# Reshaping a minibinder for a Herbaspirillum immunity protein

The target is an Immunity protein 52 domain-containing protein from Herbaspirillum.

Target sequence: MNIKFPYRSGIESLPSIYEHLKQLWQVAMLLDTIGMPLEDWCPPADTPDNARRNVAFDKNGPSPAAVAIFHEEEKADPSEKFRILGVWNGKEDDGGAVLLHKLSIASNHSRSSFELNSKGVQALEKKENIVQIINTLLEIFPAPFIQVSPPPYATRHAVFEDHPGVGWMLYLPEILTPAQVPEAPELIPVLDKDNKRKGTIVVSVPNETFSVKNKEHVKVANAIEIRLADQDLLPRFSNL

Starting binder: DEDVEETLAMLREVLKDVGIPEEEKEELAKVRVAMEENPLLYAILYKKMIKVVDKYVEDAEIFERVYRILVR

Structure prediction before any mutation:
């Protein structure tokens, strides 16, 4: 299951590695509450055993070891335009996951992006957990939308190249009604700090995990994408 | 391999006017497919892949089209 979005940070210069890595730590703190242990995350290395020698996070934030590792990588290949931080949960087979964050400055030609990439993580196969992750991501990042789908939905099954796919779920910063998108079996309101609606999570399959192998799941997700595009409610990647 | 050739065909079209070696396009396609199958490879290869694209692509629209092929 993958959770991802591009965005514009609006920053003029890159923060410290510690402050940048702290954004991923906030996500990992939520993931710990849903069965993905905080202490499993490690900075990547040349071998699995070397990666597992250092934890990326503890309960207080990014670990000194992870900060030092990313500092050394940056010294070897410096950039003032963007920085990529990634952490792996130490599992090579089913249960493996990666948090990736590309942070770009406002003057850079490329956007920022966040991704939680996973394979066979049962915690990420529960709708209620995904909703919590979406809410946490919206507190940390100025996400223009958030895509939730298993691979290869976005590459092989999504209807449009220049629009996000629905897949299992799509967060939009729009207050959607059932009349606007009758093909969607569920619309979950997203509330701000004042309990006012700020957006909607569109759900294609409300009662089980979305699978690209189920033609009916893909058909519903595609129908929602077409409806949203027809209503001019589906954002374009090229307009971000 | 079919996935590699499909990805490579998309990369060739978007990058047709960019001075990027054919070998780099082939490697990007292979890395992309390998990353889908293994989360550890994703963590290692993502940064390397994006830095290769940034080396050759300065046009924002072309960069974003390549990025969507590779990362989606």

Every structure and binding outcome here is a computed prediction, not a measurement.

## 1. A60W

Q: What does A60W do in the binder's fourth helix?

A: Predicted affinity falls. Alanine rests against target H109, and tryptophan also reaches R111 and S238. Those added contacts don't explain the drop. The starting binder remains the current lead.

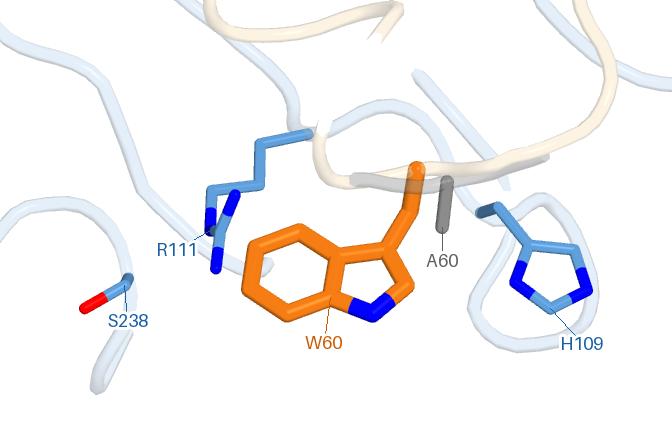
Binder swap A60W (old side chain gray, new orange) beside target H109, R111 and S238 (blue). Each close-up shows one of several predicted models, with close polar atoms joined by dashes; a bond that most other predictions lack is treated as absent in the text.

## 2. Y46W

Q: How does Y46W fare in the third helix?

A: Predicted affinity holds about level, so the swap is not kept. Both rings cover target I84 and L100. Tryptophan loses tyrosine's hydrogen bond to target S113 but adds H101 and K102, perhaps an even trade.

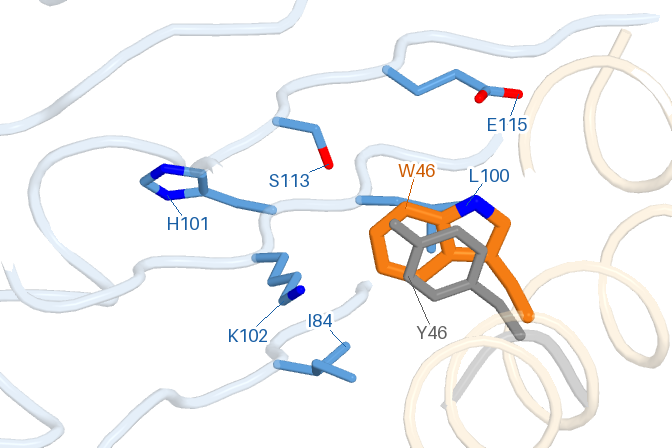
Y46W with target I84, L100, H101, K102 and S113.

## 3. K51Y

Q: What about K51Y, further along that helix?

A: The design is a poorer predicted binder. Lysine forms a salt bridge and a backbone hydrogen bond with target D77 while lying against F82. Tyrosine retains only F82, suggesting that the positive charge matters.

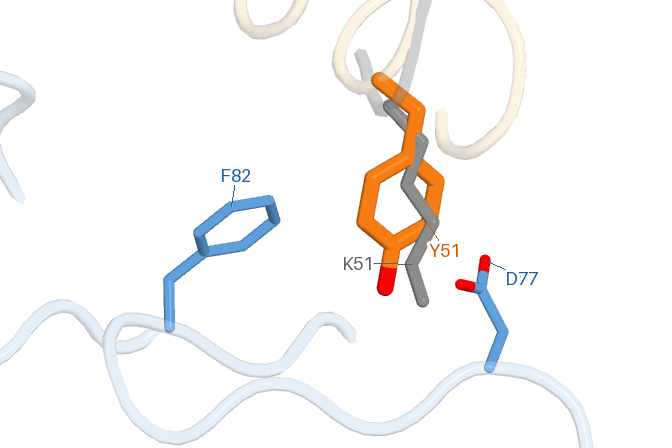
K51Y with target D77 and F82.

## 4. E37A, N38L, Y46E, F63V

Q: What happens with E37A and N38L just before the third helix, Y46E within it and F63V in the fourth?

A: Predicted affinity falls sharply, and no reliable binding arrangement emerges. Binder E37 and N38 only graze the target, whereas Y46 covers target I84 and L100, and F63 meets H109 and S110. Losing both rings is a plausible cause, though no swap is isolated.

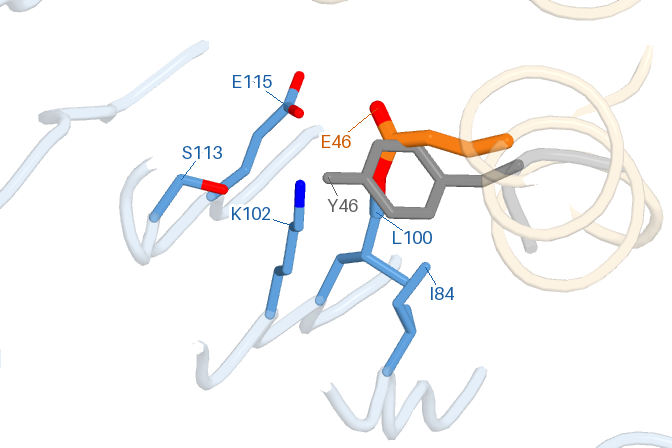
Y46E with target I84, L100 and S113.

## 5. K47F

Q: How does K47F affect the third helix?

A: It is predicted to weaken binding greatly. Lysine pairs with target E73 and leans on I84. The new design cannot be placed with confidence, but a rigid ring may fit poorly where a flexible, charged chain sat.

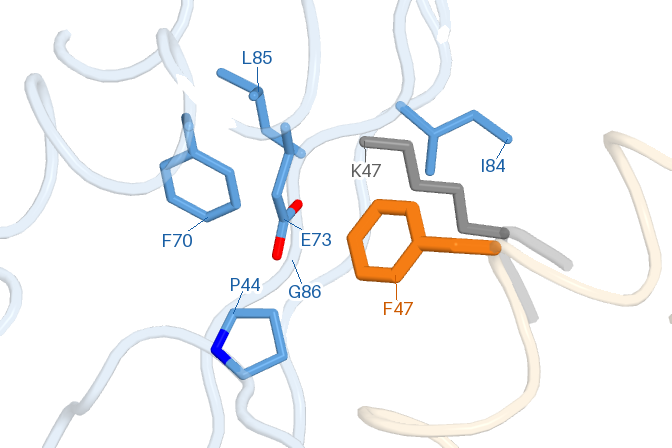
K47F with target F70, E73 and I84.

## 6. V57Q, E58Y, F63Q, R72L

Q: What comes of combining F63Q with the loop swaps V57Q, E58Y and R72L?

A: Predicted affinity decreases steeply, leaving the binder's position uncertain. In the current lead, V57, F63 and, marginally, E58 meet target H109, while R72 contacts target K4 and A154. Replacing the F63 ring with a polar amide may hurt, but the effects cannot be separated.

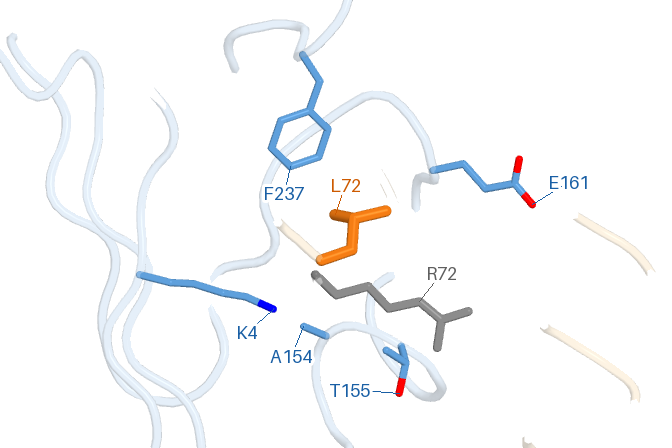
R72L with target K4, A154 and T155.

## 7. E64L

Q: What does E64L do in the fourth helix?

A: The result is a much poorer predicted binder, with no dependable pose. Glutamate makes a salt bridge and a backbone hydrogen bond with target R111. Leucine's side chain can make neither, which may explain the loss.

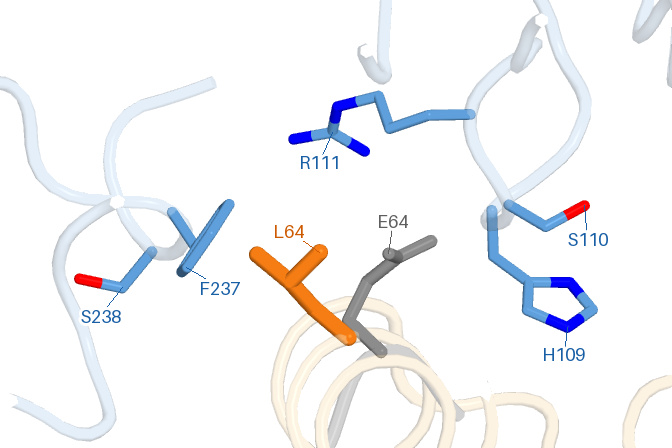
E64L with target S110, R111 and F237.

## 8. K47E

Q: What if K47E reverses a charge in the third helix?

A: Predicted affinity is essentially unchanged, and K47 stays. Glutamate still leans on target I84, although the salt bridge to E73 becomes a meeting of like charges. That bridge appears dispensable, so phenylalanine's trouble more likely comes from its bulk or greasiness.

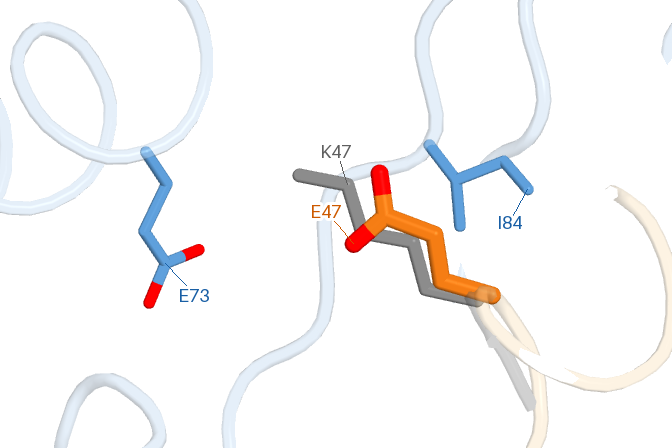
K47E with target E73 and I84.

## 9. I50G

Q: How does I50G fare in the same helix?

A: Predicted affinity falls a long way, and the modelled complex becomes unreliable. Isoleucine nestles against target I84 and K102. Glycine removes that nonpolar packing and tends to destabilize helices, and either could contribute.

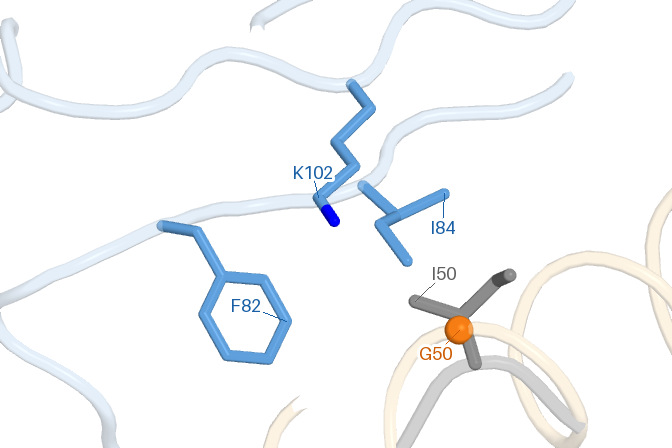
I50G with target F82, I84 and K102.

## 10. E64D

Q: What does the shorter acid of E64D do?

A: Predicted affinity stays much the same, so E64 remains. Aspartate keeps the salt bridge to target R111, despite losing the backbone hydrogen bond and nearing negatively charged target D162. Compared with leucine, this suggests that charge matters more than length.

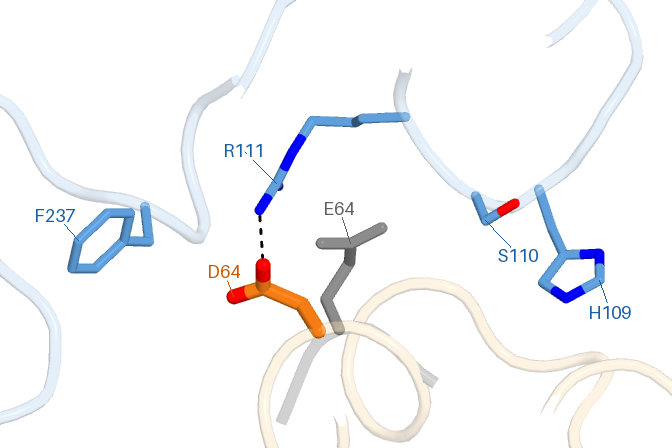
E64D with target S110, R111 and F237.

## 11. A43G, K47R, K51P, R72H

Q: What follows from A43G, K47R and K51P in the third helix, plus R72H at the tail?

A: Together they are predicted to weaken binding severely, and no convincing pose remains. The original residues contact target V98, E73, D77 and K4, respectively. Glycine and proline could disrupt this central helix, though neither is tested alone.

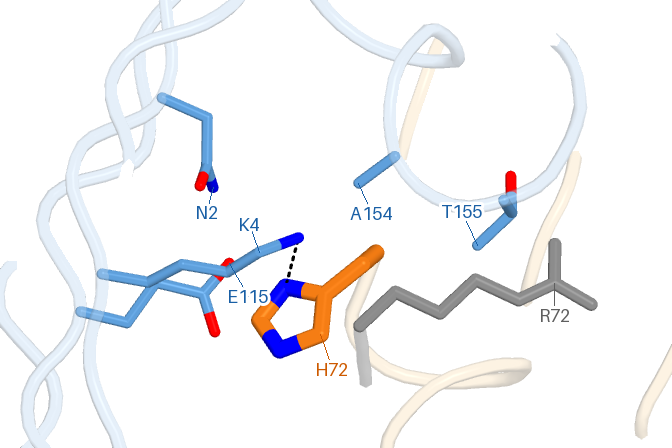
R72H with target K4, A154 and T155.

## 12. K47R, V57T, E58D, E64D

Q: How do the helix swaps K47R and E64D combine with V57T and E58D in the intervening loop?

A: Predicted affinity decreases heavily, without a trustworthy pose. Every charge is preserved, so the old contacts with target E73, H109 and R111 offer no clear explanation. E64D is tolerated alone, which points to the other swaps or their combination.

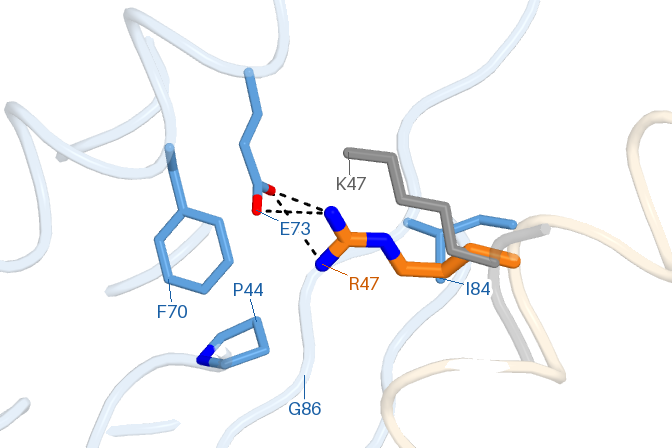
K47R with target F70, E73 and I84.

## 13. Y46L

Q: What about Y46L in the third helix?

A: Predicted affinity falls, and the binder's placement is uncertain. Since tryptophan is tolerated without the hydrogen bond to target S113, leucine probably lacks the broad surface that a ring lays across target I84 and L100.

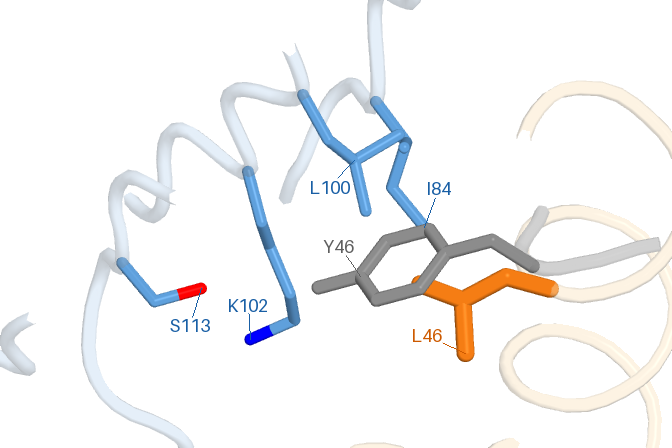
Y46L with target I84, L100 and S113.

## 14. E36P, L40M, E58L, E64D

Q: What happens with E36P in the second helix, L40M in the third, E58L in the following loop and E64D?

A: Predicted affinity hardly moves, and the starting binder is still the current lead. M40 keeps leucine's contacts with target P48 and W88 and adds P44 and T47, while D64 still pairs with target R111. Binder positions 36 and 58 stay peripheral. Losses elsewhere, including binder A43 against target V98, may offset the gains.

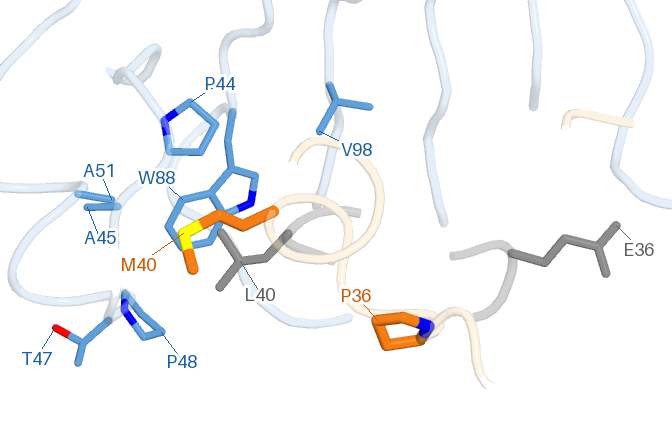
L40M and E36P, with target P44, T47, P48 and W88.

## 15. R72D

Q: What does R72D do at the binder's tail?

A: Predicted affinity rises, making this the current lead. Arginine touches target A154 and hydrogen-bonds to K4 through its backbone. Aspartate gives up that bond but settles against target P151, P152, A154 and T155, hydrogen-bonding to the A154 and T155 backbone and the T155 side chain. A short carboxylate seems well suited to these hydrogen-bond donors.

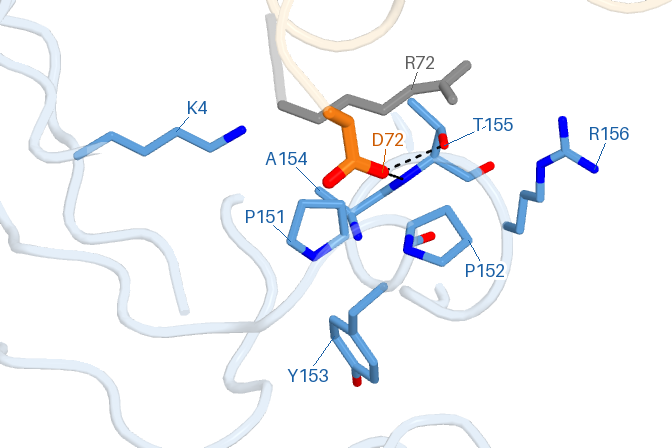
R72D with target K4, P151, P152, A154 and T155, the old binder overlaid on the new pose.

## 16. M35K

Q: With D72 in place, how does M35K fare in the second helix?

A: It is predicted to strengthen binding and joins the current lead. Methionine has no consistent partner. Lysine forms a salt bridge with target E115, lies against N117 and hydrogen-bonds to it through the binder backbone. Engaging this idle position probably outweighs bringing a positive charge near target K4.

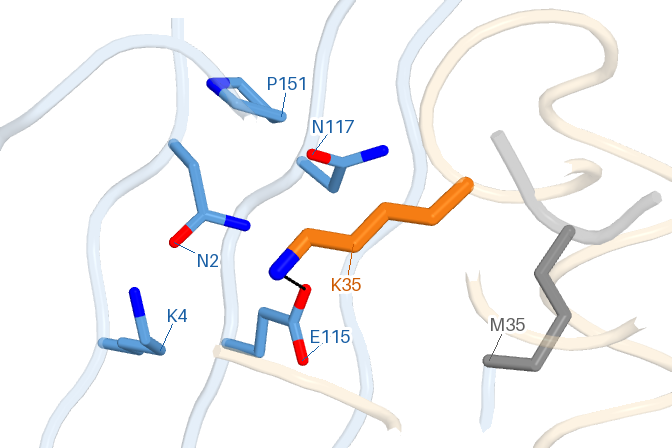
M35K with target K4, E115 and N117, the old binder overlaid on the new pose.

## 17. D3E, I20M, Y67E, V71T

Q: What comes of adding D3E in the first helix, I20M in a loop, and Y67E and V71T in the fourth helix?

A: Predicted affinity increases, and all four are kept. E67 preserves tyrosine's hydrogen bond to target S113 and adds a salt bridge to K102. T71 hydrogen-bonds to target K4, which valine only brushes. E3 loses aspartate's salt bridge to target R156, and position 20 still has no steady contact. The new polar pairings are plausible contributors, but no swap can take individual credit.

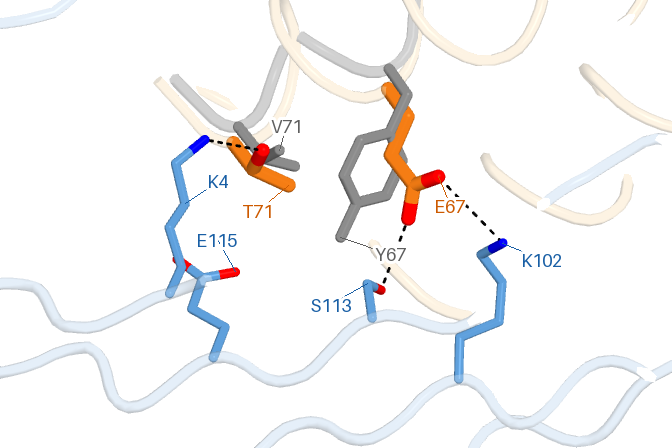
Y67E and V71T with target K4, K102 and S113.

## What this target wants

Design 17 is the best overall, carrying D3E, I20M, M35K, Y67E, V71T and R72D. It is a far better predicted binder than the start, with a confidently modelled interface.

Final binder: DEEVEETLAMLREVLKDVGMPEEEKEELAKVRVAKEENPLLYAILYKKMIKVVDKYVEDAEIFERVERILTD

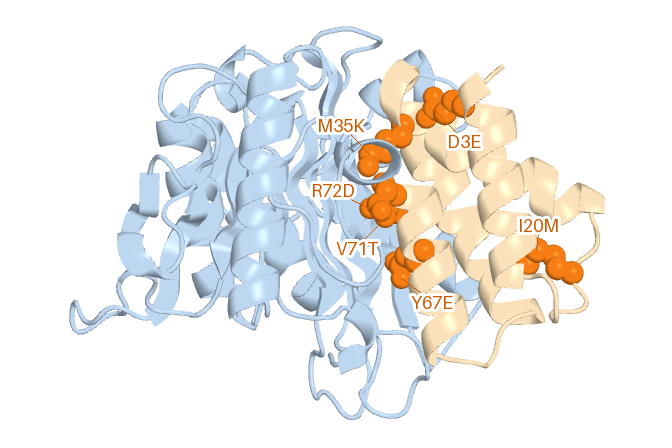
The final complex, with the target pale blue, the binder pale orange and changed side chains as orange spheres.

The predictions favor an intact third helix lying across target I84, V98 and L100. Keep a large aromatic at binder position 46, nonpolar bulk at 50 and lysine at 51 for target D77. Binder L40, Y42 and F63 also supply packing, though none is tested alone.

Around that core, the predictions favor well-matched polar groups: lysine at binder position 35 for target E115, and aspartate at 72 for T155 and, in the final complex, K4. Binder E67 and T71 suit target K102 and K4, but are supported only as part of a group. Position 47 accepts lysine or glutamate. Position 64 prefers an acid to leucine, although its pairing with target R111 fades in the final design.

The predictions argue against tryptophan at binder position 60, rings at 47 or 51, leucine at 46 and, more tentatively as a general rule, glycine or proline within the third helix.